Side-chain variants of a nanobody against D-alanyl carrier protein

The target was D-alanyl carrier protein: MKEKVLEIFIEVTGNDEISEDLDLNLFDAGLLDSLAIIEVLLQLEEKLGIKLQPTDLEREDMSTVNKLTAFLENRK

The starting nanobody, numbered sequentially like the target, was: QLQLVESGGGLVQAGGSMRLSCAASGSISGYMMGWHRQAPGKQRELVAAIALEIGGYDDSVKGRFTISRDNTKNTVYLQMNSLKVEDTAVYYCARLKKVRRPPEYWGQGTQVTVSS

This is the structural model for those sequences.
Amino acid sequence: MKEKVLEIFIEVTGNDEISEDLDLNLFDAGLLDSLAIIEVLLQLEEKLGIKLQPTDLEREDMSTVNKLTAFLENRK
Amino acid sequence: QLQLVESGGGLVQAGGSMRLSCAASGSISGYMMGWHRQAPGKQRELVAAIALEIGGYDDSVKGRFTISRDNTKNTVYLQMNSLKVEDTAVYYCARLKKVRRPPEYWGQGTQVTVSS
């Protein structure tokens, strides 16, 4: 799960240095914004078959590689 | 191959509202759709995008613009409220693959003019 989440964030942000700190807050770092979230959600469905609704997550759930991984593993 | 036709643009006073529509010639279900705008002398910029019924917005329009879609009509909408003179631009509907790359398909654009 974690490796796939990392791959998605690297592809969306164009920044492979994310692999160096899986707790980096991607919104605070300016690597994600509201538009980039839309691409992340689409890739979760396309690559992992995970379909999320607007009410399923908060920005904080997506803010780091580790947080999104934990969110996805707890949802199933 | 896919055709996108925008409508709903025109002249509006600052503080007003306007709704843009984008009719697609084929299915838009499962795709990321967006609205770009191009102000005079500026490059096109993505202002709103939608996928999986979730909308995202550029900070300059957040809270004022709402993107939505009707997959049964193959139509994308942009509701624009609290319009400012700075929102004057040609607005283009697009089908996106990545938000930071050129869209796969563009519409011809619709002019929005906000007067003070």

All structures and effects on binding described here are a computational model's presumably reasonable estimates, and none was measured.

The first mutant, R to K at position 100 in the binder's CDR3, had lower predicted affinity than the start. R100 had hydrogen-bonded to the backbone of target L31, and with lysine the binder could not be placed reliably. Positive charge alone apparently could not replace arginine's hydrogen-bonding group.

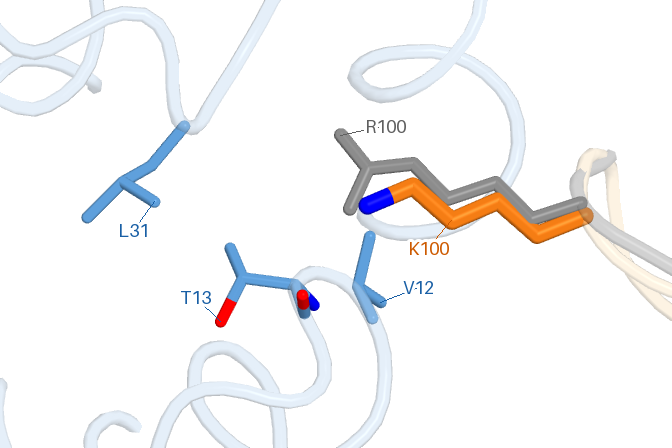
R to K at position 100, overlaid on the earlier pose, with the old side chain gray, the new one orange and target V12, T13 and L31 blue. In every panel, a dashed line is a polar contact in that particular model; the discussion ignores those that don't recur across predictions.

Swapping V to K at position 99 was disfavored by the calculation. V99 had rested against target L35 and A36, with a backbone hydrogen bond to target E39. The mutant's placement was uncertain, perhaps because a long, charged side chain suited that nonpolar patch poorly.

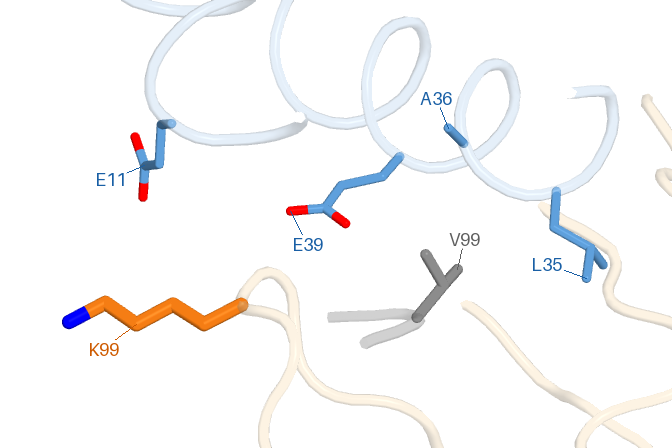
V to K at position 99, overlaid on the earlier pose, with target E11, L35, A36 and E39.

In CDR2, A to M at position 51 gave a predicted loss. The alanine had only grazed target I38, and methionine left no dependable binding mode, possibly for lack of room.

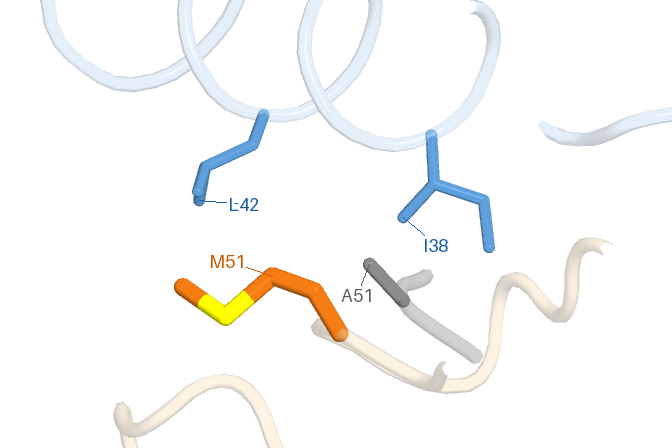
A to M at position 51, with target I38 and L42.

M to D at position 32, in CDR1, was predicted to diminish binding. M32 had lain against target I38, whereas the aspartate mutant had no clear position on the target. Burying a charge beside isoleucine was probably costly.

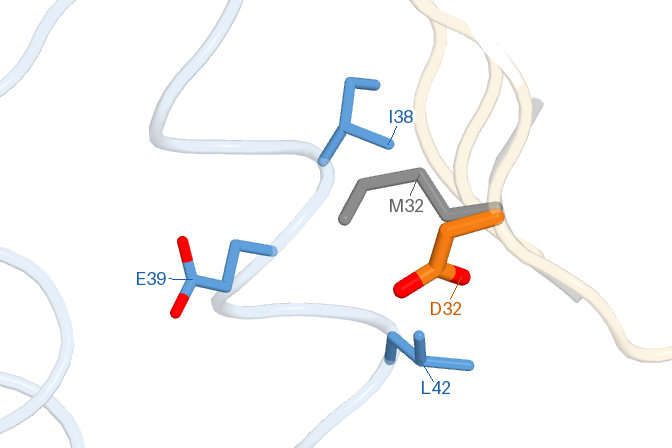
M to D at position 32, overlaid on the earlier pose, with target I38, E39 and L42.

With M to W at position 32, predicted affinity was lower. Methionine's contact with target I38 again gave way to an uncertain complex. Tryptophan is largely nonpolar, so size or flexibility seemed to matter here too.

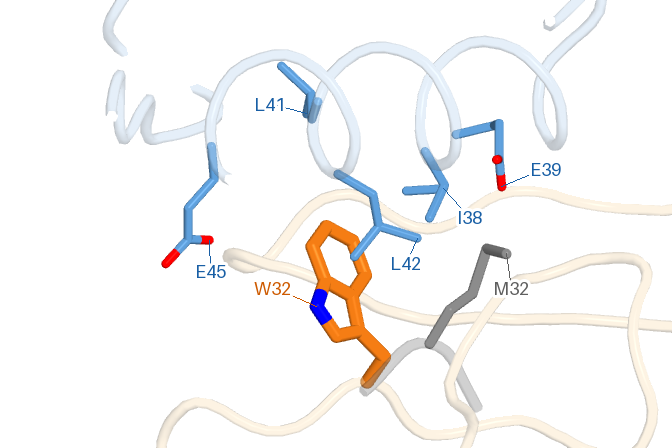
M to W at position 32, with target I38, E39, L41, L42 and E45.

The calculation disfavored Y to H at position 57 in CDR2. The tyrosine had only brushed target S34 and L35, yet the histidine mutant could not be positioned with confidence. Such light contacts did not explain the loss.

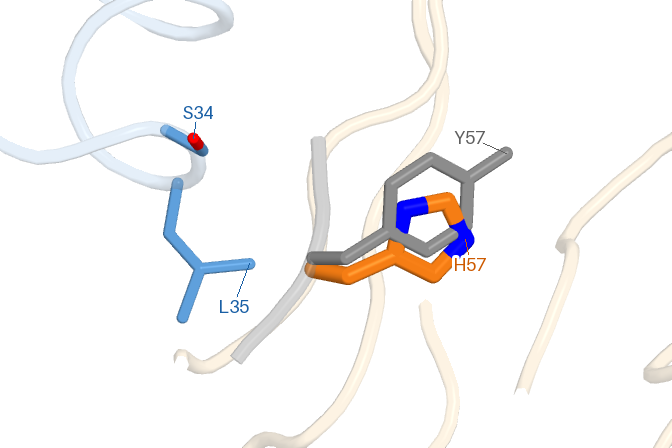
Y to H at position 57, with target S34 and L35.

L to R at position 52 in CDR2 left predicted affinity about the same. Leucine had sat against target L41 and L42, while arginine lay along target E45 and formed a salt bridge with it. Binder K98 also gained a salt bridge to target E39. The new charge pairs may have merely offset the lost nonpolar contact, and the start remained the current lead.

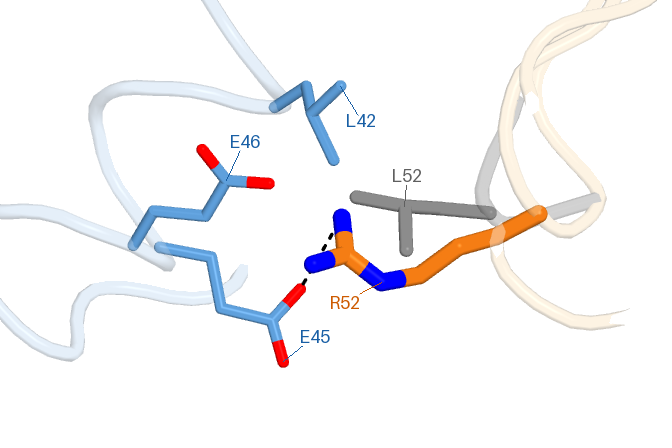
L to R at position 52, with the old binder overlaid on the new pose beside target L42, E45 and E46.

Y to G at position 57 brought a predicted loss. Removing the ring that had skimmed target S34 and L35 left the binding mode unresolved. Given the histidine result, tyrosine may have been supporting the binder's own local shape.

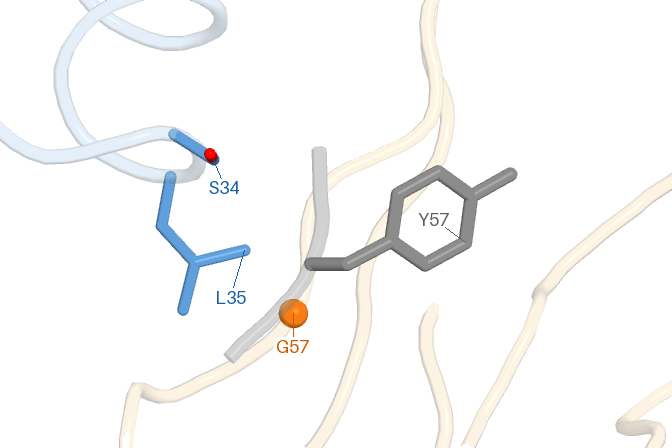
Y to G at position 57, with target S34 and L35.

L to K at position 52 was predicted to boost binding. Lysine gave up target L41 but kept L42 and added a salt bridge to E45. Elsewhere, binder A51 settled against target L42, binder D59 hydrogen-bonded to target S34 and binder V99 reached target I38, while binder K98 lost its packing against target E11. Unlike arginine, lysine combined the charge pair with nonpolar contact, which plausibly made the difference. This mutant became the current lead.

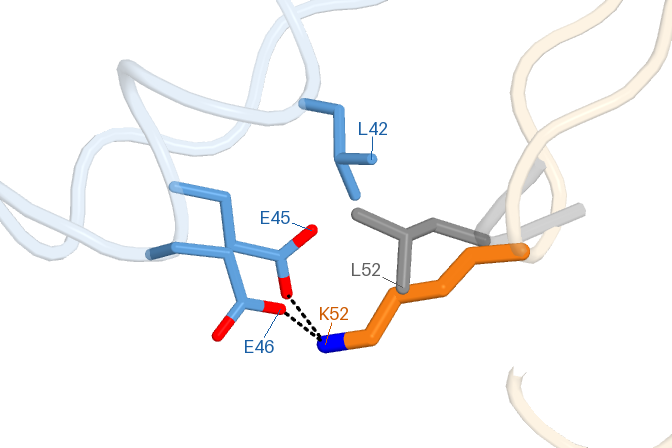
L to K at position 52, with the old binder overlaid on the new pose beside target L42, E45 and E46.

On that background, D to R at position 58 in CDR2 lowered predicted affinity. The aspartate had made only marginal contact with target L35, too little to explain why the arginine mutant lacked a reliable placement.

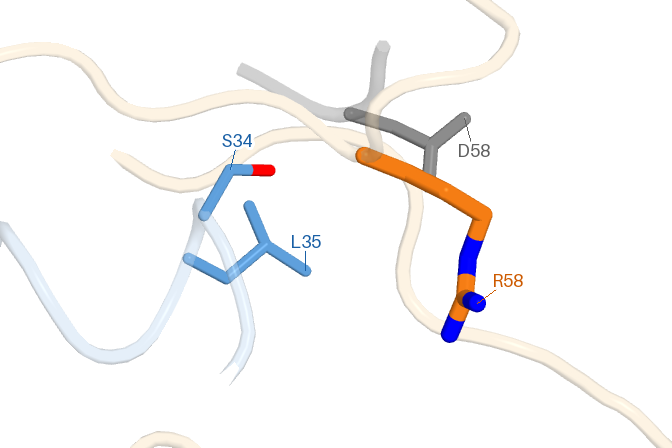
D to R at position 58, with target S34 and L35.

D to G at position 58 was disfavored by the calculation. The faint contact with target L35 again gave way to an ill-defined complex. Since both a large residue and a minimal one lost ground, aspartate may have had a structural role within the binder.

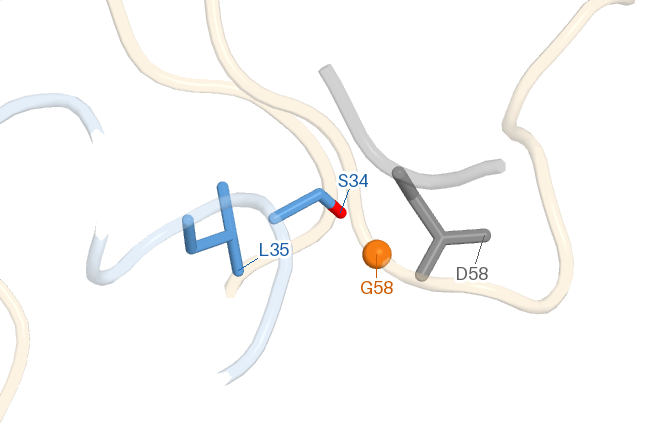
D to G at position 58, with target S34 and L35.

For Y to R at position 57, the result was a predicted loss. Arginine touched target S34 and L35 as lightly as tyrosine had, but binder M32 and V99 both lost their packing against target I38. This suggested an indirect effect on how the binder sat.

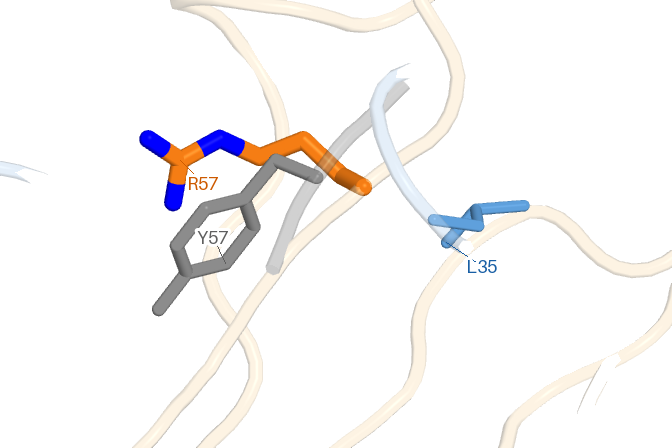
Y to R at position 57, with target L35.

G to M at position 56 in CDR2 gave higher predicted affinity. Glycine had scarcely reached target L35 and I38, whereas methionine nestled against target L35, I37, I38 and P54, and binder A51 also closed onto I38. Covering this hydrophobic surface apparently outweighed two losses: binder V99's contact with target I38, and a salt bridge from binder R100 to target D33. The current lead now carried K52 and M56.

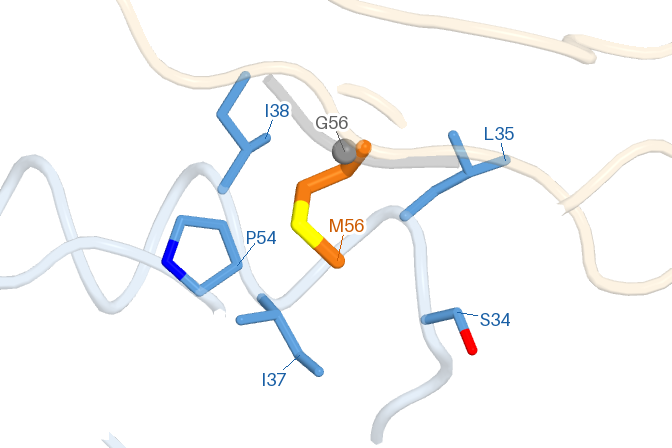
G to M at position 56, with target S34, L35, I37, I38 and P54.

R to H at position 100 produced a large predicted gain. In the current lead, arginine had hydrogen-bonded to the backbone of target G30 and L31. Histidine instead lay against target D33 and hydrogen-bonded to it. Binder K98 gained a hydrogen bond to the backbone of target V12 and binder V99 gained packing against target E39, although binder M56 let go of target L35. The compact polar ring may have fitted beside D33 better than a long arginine or lysine could. H100 joined K52 and M56 in the current lead.

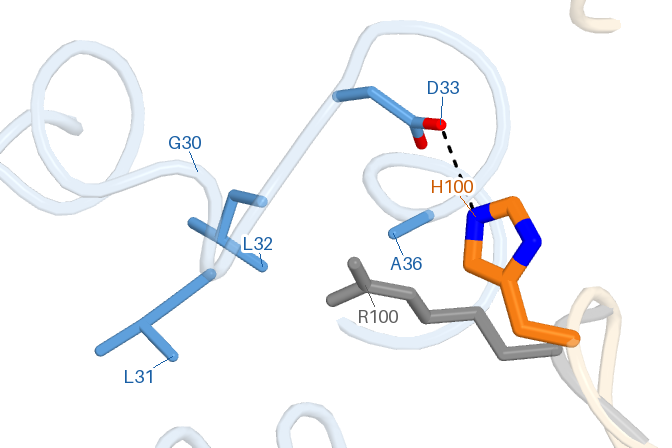
R to H at position 100, with target G30, L31, L32, D33 and A36.

V to F at position 99 was strongly disfavored by the calculation. Valine had fitted against target L35, A36 and E39 while keeping its backbone hydrogen bond to E39, and phenylalanine yielded no trustworthy arrangement. Together with the lysine result, this pointed to a site too tight for large side chains.

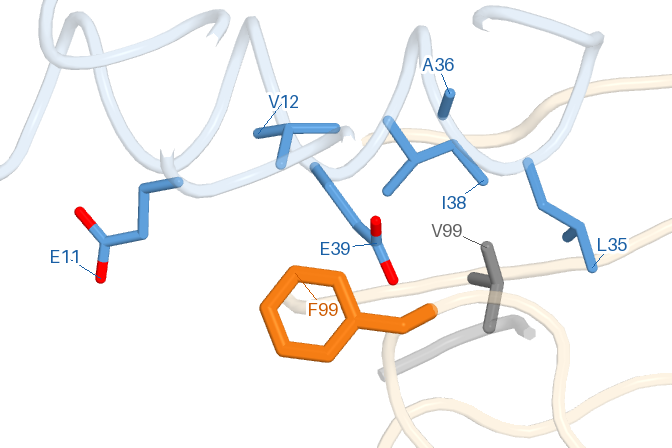
V to F at position 99, with target E11, V12, L35, A36, I38 and E39.

After A to G at position 49 in CDR2, predicted affinity was much lower. Both residues made only glancing contact with target L35 and I38. Binder D58 even gained contact with target L35, and binder D59 formed a salt bridge to target R59. The contacts did not account for the drop, though glycine may have loosened the backbone.

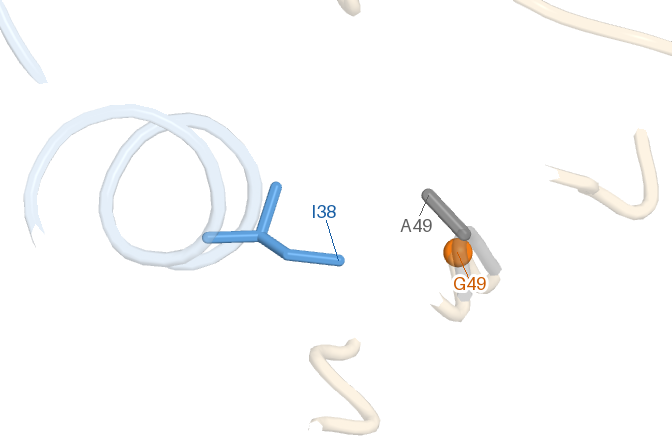
A to G at position 49, with target I38.

K to T at position 52 was predicted to diminish binding sharply. The salt bridge to target E45 disappeared, and contact with target L42 became slight. Threonine was probably too short to supply either the packing of leucine or the charge pair of arginine, let alone both as lysine had.

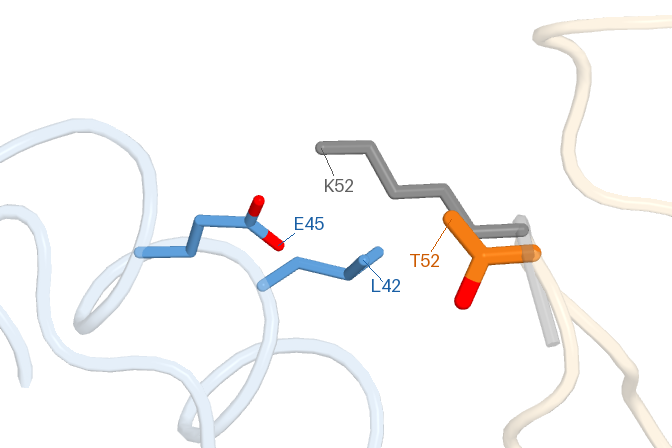
K to T at position 52, with target L42 and E45.

E to N at position 53 in CDR2 was roughly neutral in the calculation. Glutamate had hardly met target Q53, while asparagine hydrogen-bonded to it, and binder D59 gained a salt bridge to target R59. These polar contacts may have done little more than replace interactions with water. The swap was not carried forward.

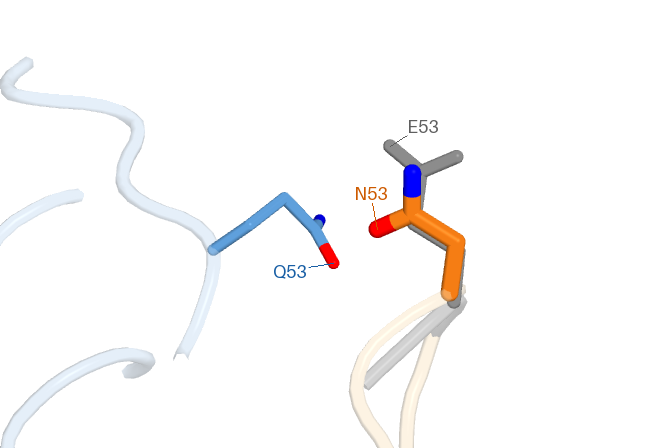
E to N at position 53, with target Q53.

A to Y at position 49 caused a large predicted loss. Alanine had sat just within reach of target L35 and I38, and with tyrosine the model could not settle on a complex. Taken with glycine, this suggested a position that needed a small side chain and had little room for more.

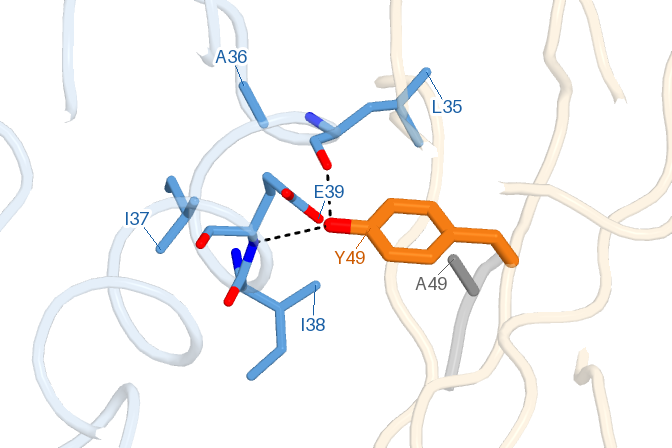
A to Y at position 49, with target L35, A36, I37, I38 and E39.

The best design overall combined L to K at position 52, G to M at position 56 and R to H at position 100. Its predicted affinity was much higher than that of the start, and its interface was modelled with moderate confidence.

Its sequence was: QLQLVESGGGLVQAGGSMRLSCAASGSISGYMMGWHRQAPGKQRELVAAIAKEIGMYDDSVKGRFTISRDNTKNTVYLQMNSLKVEDTAVYYCARLKKVHRPPEYWGQGTQVTVSS

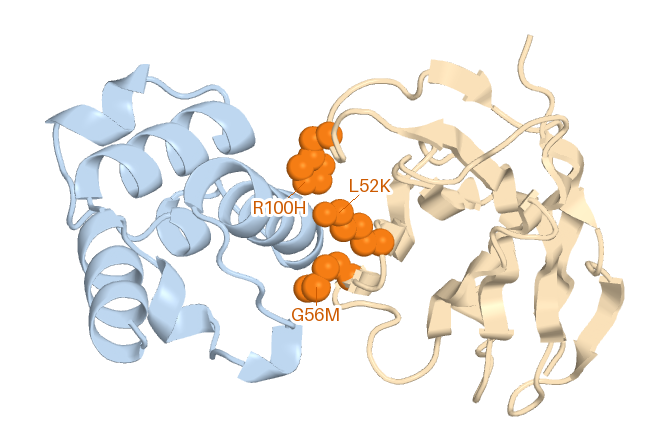
The whole final complex, with the target pale blue, the binder pale orange and the side chains that differ from the start as orange spheres.

Overall, the predictions favored nonpolar side chains over the target's helical surface from L35 to L42 and the nearby loop residue P54. Binder M32, A51, I54 and M56 surrounded target I38, with I54 also reaching target L41 and P54, and M56 reaching target I37 and P54. Binder V99 and framework L46 covered target L35. Around this core, the calculation preferred polar side chains that also packed: lysine at binder position 52 for target L42 and E45, and histidine at binder position 100 for target D33. Binder K98 paired with target E39 and binder D59 hydrogen-bonded to target S34, although these two, like L46 and I54, were never varied.

The predictions argued against bulk at binder positions 49, 51 and 99, glycine at 49, aspartate or tryptophan at 32, and a short side chain such as threonine at 52. They also favored keeping binder Y57 and D58, where every swap tried was a predicted loss despite how little either residue touched the target.